Scientist: The target is a DUF2202 domain-containing protein from Pseudomonadota: MKESTMFAKPLSAFSLALALAVSAPLHAASVSATAKTTLSSLSTAEKSDLLFMREEEKLARDVYLTLYETWGLPVFSNIASSEQSHMDAVLKLLRTYRLTDPAAGKAIGEFSNSDLQSLYGTLMEKGRLSALNALQVGGIIEETDMRDLVAAIERADNADLDSTYENLLCGSRNHLRAFASTIESMTRQPYTAQVIAQDEVDAIVSSPQEKCGDR

The starting minibinder is: QERPMTREEFEELWREFQQLAERAVNGEPLSAAEKERMQSLFDQLKRARRDQGFGEGDFDFLFFFW

The predicted pose of the binder on its target:
Amino acid sequence: MKESTMFAKPLSAFSLALALAVSAPLHAASVSATAKTTLSSLSTAEKSDLLFMREEEKLARDVYLTLYETWGLPVFSNIASSEQSHMDAVLKLLRTYRLTDPAAGKAIGEFSNSDLQSLYGTLMEKGRLSALNALQVGGIIEETDMRDLVAAIERADNADLDSTYENLLCGSRNHLRAFASTIESMTRQPYTAQVIAQDEVDAIVSSPQEKCGDR
Amino acid sequence: QERPMTREEFEELWREFQQLAERAVNGEPLSAAEKERMQSLFDQLKRARRDQGFGEGDFDFLFFFW
């Protein structure tokens, strides 16, 4: 996971701060000094991740809308609405970086990425077996989304990407809490991790809901 | 909405919601009317939690919005 920017380290205590003190002008503006943001091109990895995340958020929305129609559990409709917001946040980044939206013109359950197309099919097969399996599919999706967002953050060198991905990651933690708590409340059985480490899931599920970004 | 929900009303709606949800999770298909009722209950419970604080802590997993 990427930890810091080039401005993370303050000046040495013995530096010239003395006299000029440091008139540390700056910087305003800045988010960082060399850091004047230019909307420069993204790396190949950043482009690939952004395109992938657009469709992964669509995958979540599409699965949850369809499972809502199948089983009627309001947790699916509620989270599907959140996934639309996540999709919109990623679309804003695609537009900022002038990338073609891979989801443009796609129906529910249709994807440009063939791995996500296959995953949709697998998840829907499982989620249609029972309402409990549908809730477990919700857990799979959110754990997968968190894993992929963590990796995308590691590869990102742009503050707007990092900020958006961190907000989506926060939202996915809340969604995982909702699915896990629903399963535990209604079956009296603990939620078991399906994608990421069990101790990581346990820490999330046992902690309170978060406010993501400005929410 | 028109007037605040009483705690007794909240608890009654919550029990009905749980019964429907538990039936679905335990393998019983719900009718279209039952699905609509479950959604209506959820919306009322969500509003009561938001506006009156009912269910905070115990039901937070139902009432997030991001």
């Amino acid at each position: 996971m990427k930890e810091s920017t080039m401005f993370a380290k303050p000046l040495s205590a013995f530096s010239l701060a003395l006299a000029l003190a440091v008139s540390a002008p700056l910087h305003a503006a800045s988010v960082s000094a060399t850091a004047k943001t230019t909307l420069s091109s993204l790396s190949t990895a950043e482009k690939s991740d952004l395109l992938f995340m657009r469709e992964e958020e669509k995958l979540a929305r599409d699965v949850y809308l369809t499972l809502y129609e199948t089983w009627g559990l309001p947790v699916f409709s509620n989270i599907a609405s959140s996934e639309q917001s996540h999709m919109d946040a990623v679309l804003k980044l695609l537009r900022t970086y002038r990338l073609t939206d891979p989801a443009a013109g796609k129906a529910i359950g249709e994807f440009s990425n063939s791995d996500l197309q296959s995953l949709y099919g697998t998840l829907m097969e499982k989620g249609r077996l029972s309402a409990l399996n549908a809730l477990q599919v919700g857990g799979i999706i959110e754990e997968t989304d968190m894993r992929d967002l963590v990796a995308a953050i590691e590869r990102a060198d742009n503050a707007d990407l990092d900020s958006t991905y961190e907000n989506l990651l926060c939202g996915s933690r809340n969604h995982l809490r909702a699915f896990a708590s629903t399963i535990e409340s209604m079956t009296r059985q603990p939620y078991t991790a399906q994608v990421i480490a069990q101790d990581e899931v346990d820490a999330i599920v046992s902690s309170p809901q978060e406010k993501c970004g400005d929410r | 909405q028109e007037r605040p929900m009483t705690r007794e009303e909240f608890e009654e709606l919550w029990r009905e919601f749980q019964q429907l949800a538990e039936r679905a999770v335990n393998g019983e298909p719900l009718s279209a009317a039952e699905k609509e009722r479950m959604q209506s209950l959820f919306d009322q419970l969500k509003r009561a939690r938001r506006d009156q604080g009912f269910g905070e802590g115990d039901f937070d997993f139902l009432f997030f919005f991001w």

Colleague: All structures and binding outcomes here are predictions, with no measurements behind them.

Scientist: The first step is F42Y, in the binder's second helix, where F42 rests against target P74 and N78. Will it let the binder engage the target more strongly?

Colleague: Yes, far more strongly by prediction, so it becomes the parent, the design we build on. Y42 stays against P74 and hydrogen-bonds to N78. The added hydroxyl probably suits that polar amide, outweighing binder F64's lost contacts with target N78 and A178.

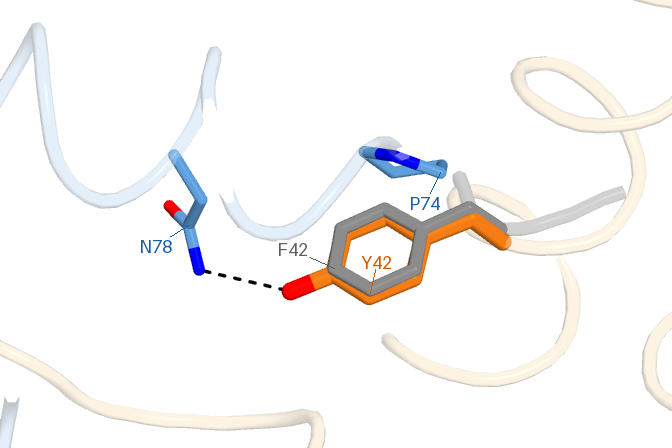
F42Y beside target P74 and N78, with the old side chain gray, the new one orange and target residues blue. Dashes in these pictures mark polar contacts in a single prediction; only those that persist from model to model count as bonds in the text.

Scientist: In the same helix, M38 touches target G72, L73 and P74. Does the M38V variant hold on more tightly?

Colleague: Seemingly yes, in the model, and it becomes the parent. V38 touches only P74, but binder V25, N26 and P29 gain contacts with target L135, M186 and W71, respectively. A shorter side chain may let the neighbouring surface settle closer.

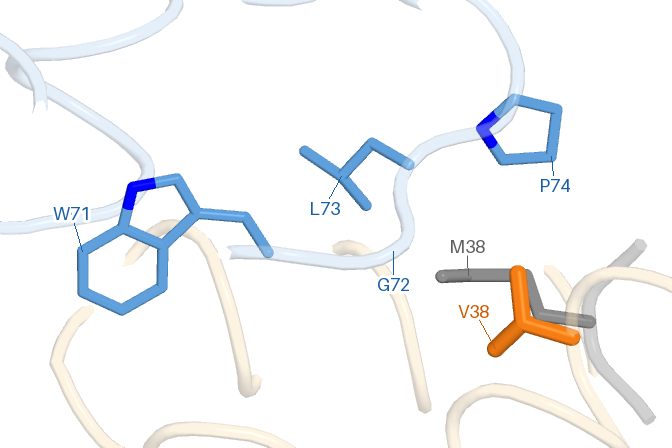
M38V with target W71, G72, L73 and P74.

Scientist: V25, in the binder's first helix, sits against target L132, L135 and M186. Could V25I weaken the interaction?

Colleague: Yes, it is predicted to weaken it greatly, so the parent stays. I25 loses L132, while binder E22 loses a salt bridge to target R188 and binder N26 its hydrogen bond to the M186 backbone. The extra methyl may fit poorly in this pose.

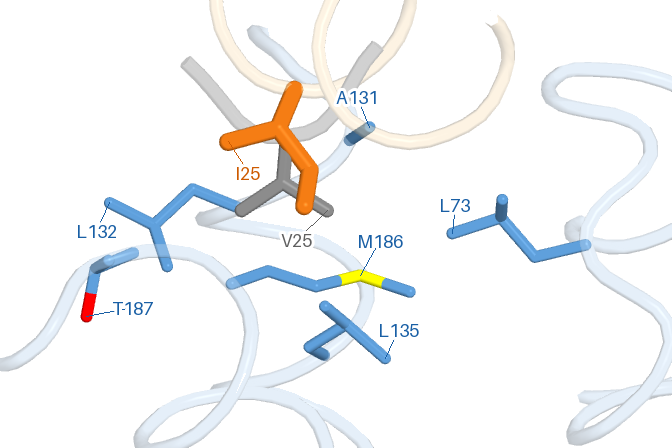
V25I among target L73, A131, L132, L135, M186 and T187.

Scientist: The binder's loop residue F64 only grazes target N174, Q209, E210 and K211. What would you expect F64Y to do to binding, if anything?

Colleague: Probably nothing, going by the prediction, and it isn't kept. Y64 hydrogen-bonds to Q209 through its backbone, but the new hydroxyl apparently finds no partner.

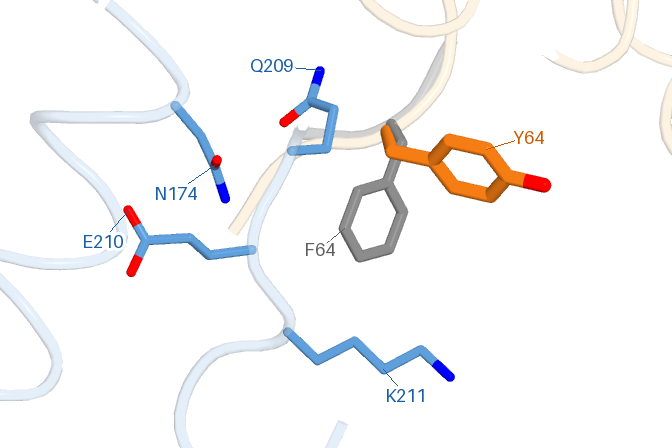
F64Y near target N174, Q209, E210 and K211.

Scientist: K35, in the binder's second helix, hydrogen-bonds to the backbone of target E69 and T70 and lies against W71 and G72. What's your best estimate: does K35Q strengthen, weaken or preserve binding?

Colleague: It weakens it greatly, by the computed estimate, so lysine stays. Q35 retains only G72. Shorter and neutral, glutamine probably cannot replace a positive charge reaching the carbonyls at the end of that target helix.

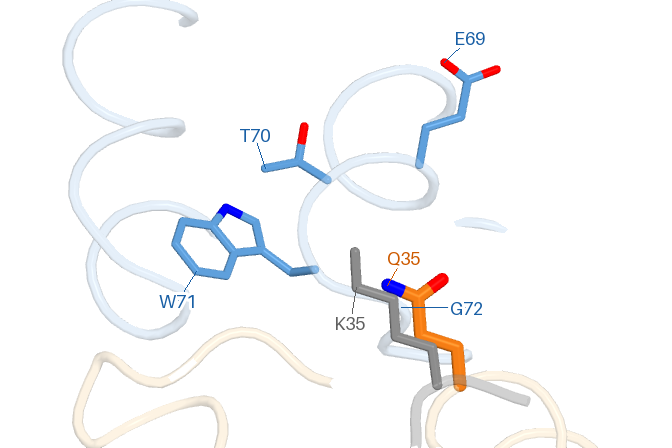
K35Q with target E69, T70, W71 and G72.

Scientist: The next step combines V25I, F63K and F65D. Binder V25 touches target L132, L135 and M186. In the binder's tail, F63 has no steady partner, and F65 contacts target V75, N78, I79 and A178. Does binding drop?

Colleague: No, predicted binding climbs, and all three enter the parent. The pose shifts: I25 meets target A131, L132 and M186, K63 brushes target Q209, and D65's backbone hydrogen-bonds to it. Binder A24 and F61 gain backbone hydrogen bonds to target A131 and S181, respectively. Since V25I alone does badly, the tail substitutions may allow a pose that accommodates it.

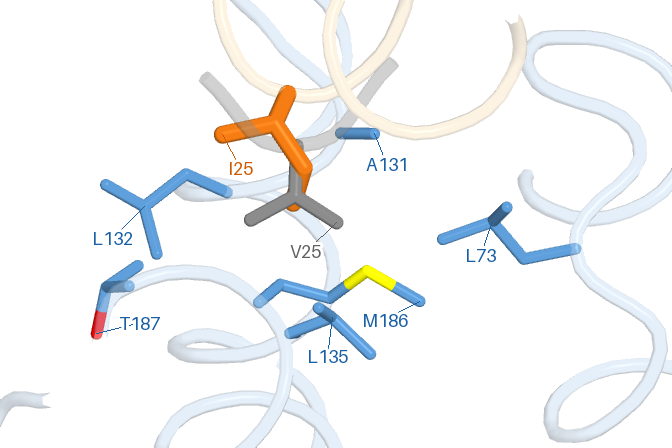
V25I, one of the combined substitutions, with target L73, A131, L132, L135, M186 and T187.

Scientist: Binder Y42 leans on target P74 and hydrogen-bonds to N78. Will Y42H make the binder engage more strongly?

Colleague: No, far less strongly in the prediction, so tyrosine stays. No reliable pose emerges. Histidine can form hydrogen bonds, but may be too short to serve both partners.

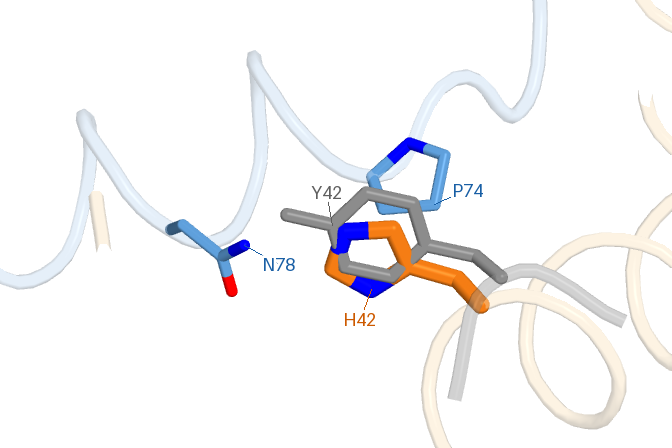
Y42H beside target P74 and N78.

Scientist: In the binder's tail, D65 hydrogen-bonds to target Q209 through its backbone. Does the D65H variant hold on more tightly?

Colleague: Seemingly not; its modelled grip loosens, and we keep aspartate. H65 only skims Q209, although binder W66 gains a contact with target S82. The side chain may influence how the tail presents its backbone.

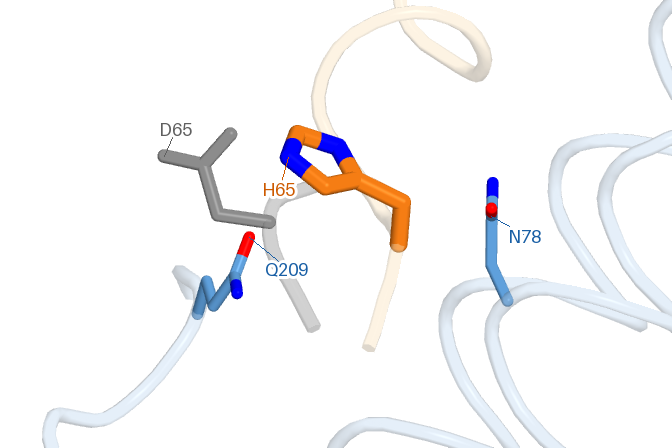
D65H with target N78 and Q209.

Scientist: Now take A21E, F61Q and F64A together. In the binder, A21 touches target M186; F61 covers target S181, T182, S185 and M186, with a backbone bond to S181; and F64 meets target R177, A178 and Q209. Could these weaken the interaction?

Colleague: Yes, severe weakening is expected, and none is kept. The variant cannot be placed with confidence. Removing two aromatic rings and putting a charge beside methionine probably costs nonpolar contact, but no single substitution can be blamed.

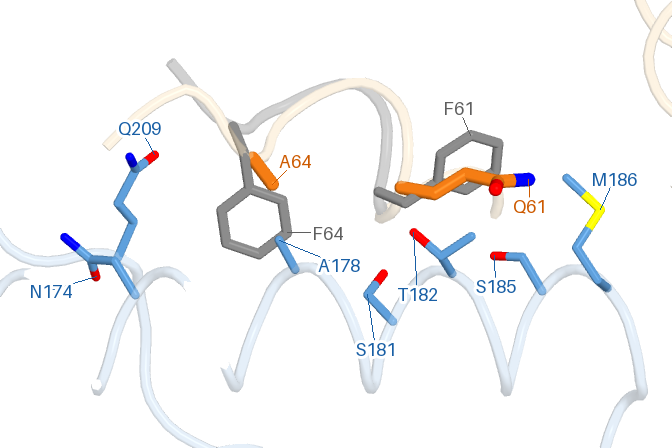
F64A and F61Q laid onto the parent's pose, near target A178, S181, T182, S185, M186 and Q209.

Scientist: What would you expect from A21K alone, replacing the binder's first-helix alanine against target M186?

Colleague: Much weaker predicted binding, so alanine stays. There is no dependable pose to inspect, but a long, charged side chain plausibly fits badly where a methyl group meets methionine.

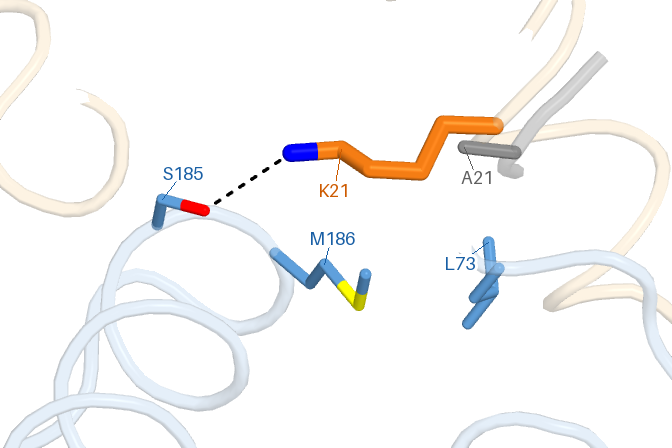
A21K with target L73, S185 and M186.

Scientist: D65F returns phenylalanine to the binder position whose backbone bonds to target Q209. Would you estimate that it strengthens, weakens or preserves binding?

Colleague: It weakens it sharply, as computed, leaving the pose uncertain and the parent unchanged. With I25 and K63 present, D65 therefore seems important to the combined gain. Aspartate may favor a tail arrangement that neither phenylalanine nor histidine supports as well.

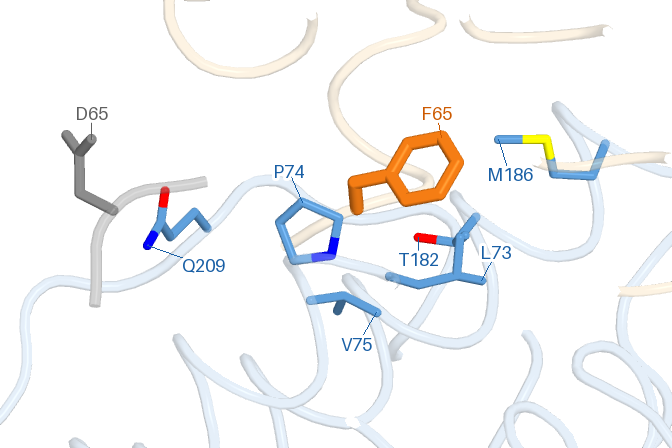
D65F laid onto the parent's pose, with target L73, P74, V75, T182, M186 and Q209.

Scientist: Judge Y42E, which replaces the binder's tyrosine against target P74 and N78. Does binding drop?

Colleague: Yes, predicted binding drops steeply, so it is set aside. E42 still touches P74 but lacks the N78 hydrogen bond, and binder K35 loses target W71. Binder D58 gains a hydrogen bond to target S185 and a salt bridge to R188, apparently too little compensation. Polarity alone seems insufficient at position 42.

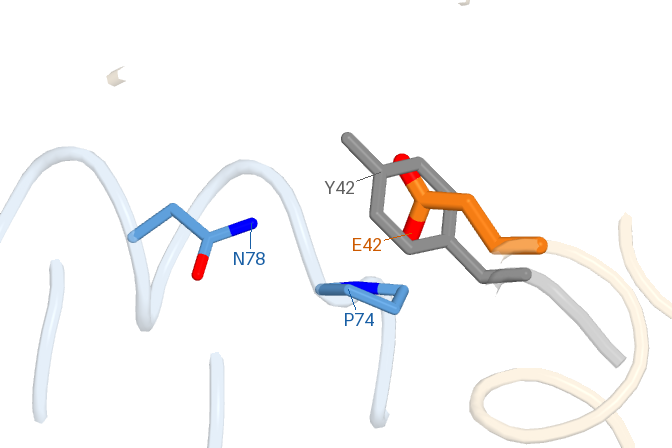
Y42E beside target P74 and N78.

Scientist: Y42F keeps the binder's ring at target P74 but removes the hydroxyl by N78. Will it engage more strongly?

Colleague: No, less strongly in the model, and Y42 remains. F42 keeps P74 and loses the hydrogen bond, while binder F64 picks up target S181. Alongside histidine and glutamate, this suggests the site favors both a ring and a hydroxyl at tyrosine's reach.

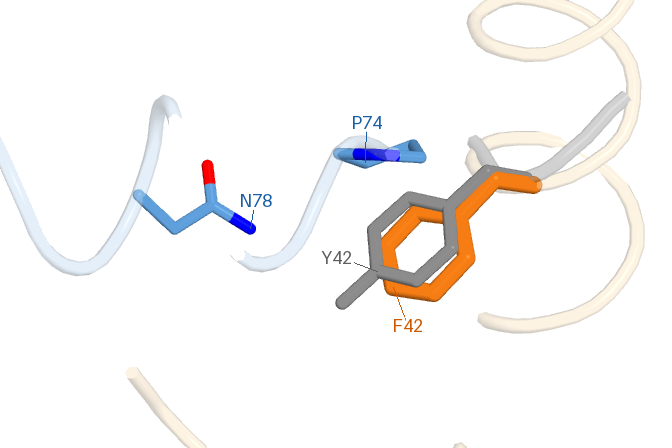
Y42F beside target P74 and N78.

Scientist: Next come K35L, V38M and F64V. Binder K35 contacts target E69 through G72, V38 touches target P74, and F64 lies on target R177, A178 and Q209. Does this variant hold on more tightly?

Colleague: Seemingly not; its predicted grip loosens greatly, with no trustworthy pose, so the parent stands. Leucine cannot make lysine's side-chain hydrogen bonds, methionine adds bulk and valine removes a ring. Any of these could contribute.

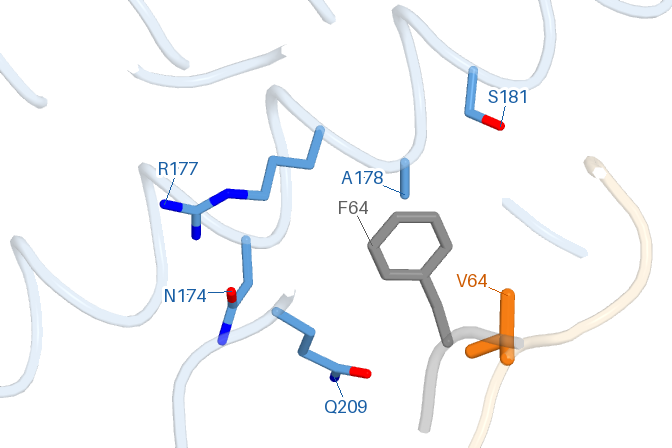
F64V laid onto the parent's pose, with target N174, R177, A178, S181 and Q209.

Scientist: G27, in the loop between the binder's helices, makes only glancing contact with target W71, L129 and S130. Could G27V weaken the interaction?

Colleague: Yes, a large loss is predicted, so glycine stays. The binder's placement is unresolved, and those faint contacts explain little. The turn may need backbone angles that valine adopts poorly, or lack room for it.

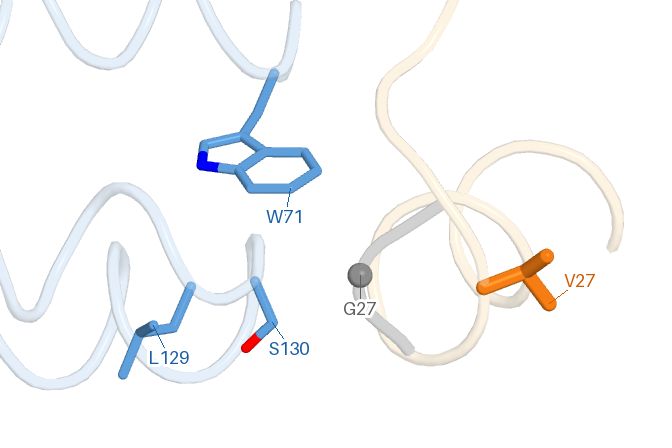
G27V laid onto the parent's pose, near target W71, L129 and S130.

Scientist: Consider F17V, Q39F and D58G. Binder F17 touches target M186, Q39 hydrogen-bonds to target Y68 and touches P74, and binder D58 just reaches target S185. What would you expect them to do?

Colleague: Weaken binding greatly, according to the prediction, so none carries forward. No convincing pose appears. Phenylalanine cannot supply glutamine's hydrogen bond, valine offers less surface and glycine may loosen the tail, but their effects can't be separated.

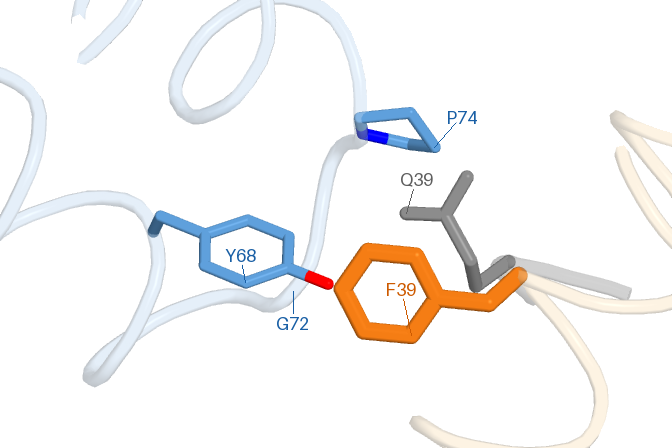
Q39F laid onto the parent's pose, with target Y68, G72 and P74.

Scientist: K35S replaces the binder lysine that bonds to the backbone of target E69 and T70 and lies along W71 and G72. Is your estimate stronger, weaker or preserved binding?

Colleague: Far weaker, as computed, and lysine is retained. The pose is uncertain, but serine, like glutamine, probably lacks the reach and charge this site favors.

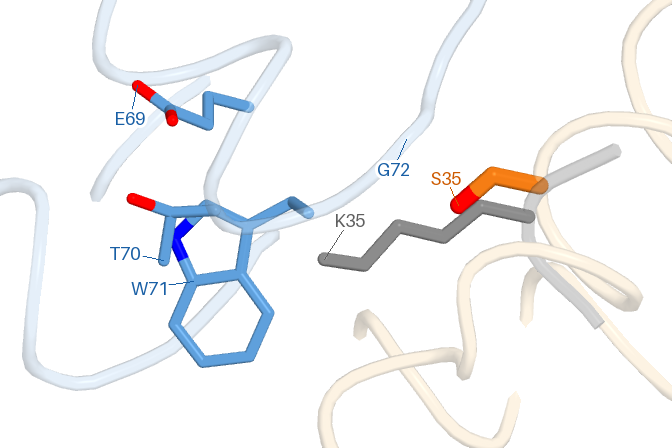
K35S with target E69, T70, W71 and G72.

Scientist: Judge E28A, at a binder loop residue that scarcely meets target W71. Does binding drop?

Colleague: Yes, it drops heavily in the prediction, so glutamate stays. The variant has no reliable pose, and the contacts don't explain the loss.

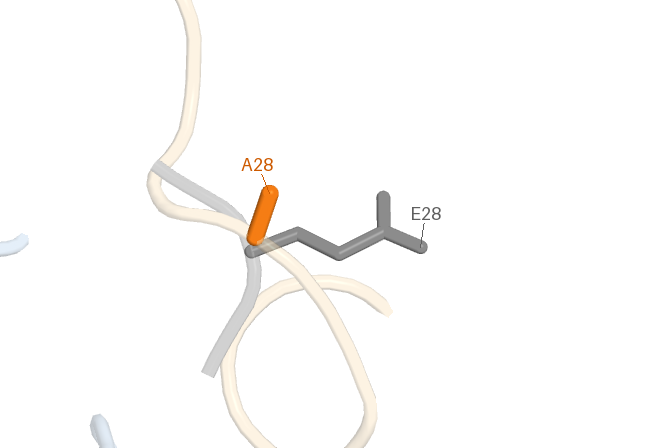
E28A, with no target residue close enough to be drawn.

Scientist: Which design comes out best overall?

Colleague: The parent carrying V25I, M38V, F42Y, F63K and F65D. It is predicted to bind far better than the start, with a confidently modelled interface: QERPMTREEFEELWREFQQLAERAINGEPLSAAEKERVQSLYDQLKRARRDQGFGEGDFDFLKFDW

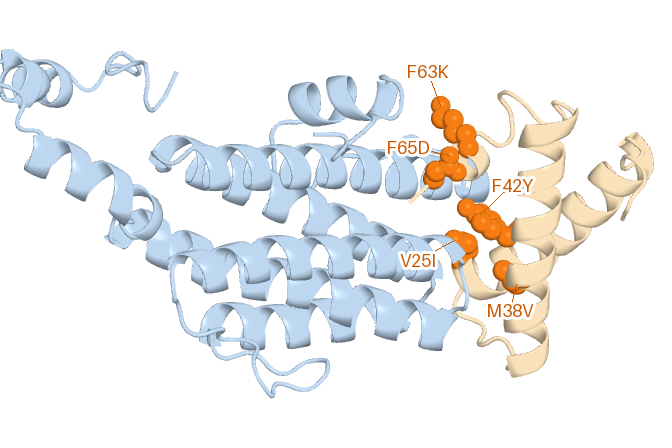
The whole final complex, target pale blue and binder pale orange, with side chains that differ from the start as orange spheres.

Scientist: So what does this target want from a binder?

Colleague: On the binder's second helix, the predictions favor tyrosine at 42 to span target P74 and N78, compact valine at 38 against P74, and lysine at 35 to reach the backbone of target E69 and T70. Binder Q39 adds a hydrogen bond to target Y68, though it is never changed alone.

On the first helix, they favor a nonpolar face, with F17, small A21 and I25 around target M186. Isoleucine is favored only in company with the tail substitutions, in a pose where binder A24 bonds backbone to backbone with target A131.

In the tail, aromatic F61, F64 and W66 cover the target helix from H175 to M186, although their separate contributions aren't established. Aspartate is preferred at 65, where the backbone meets target Q209.

The predictions argue against a long, charged residue at binder position 21, shortening K35, or giving up Y42's ring or hydroxyl. They also favor keeping G27 and E28, however little that loop touches the target.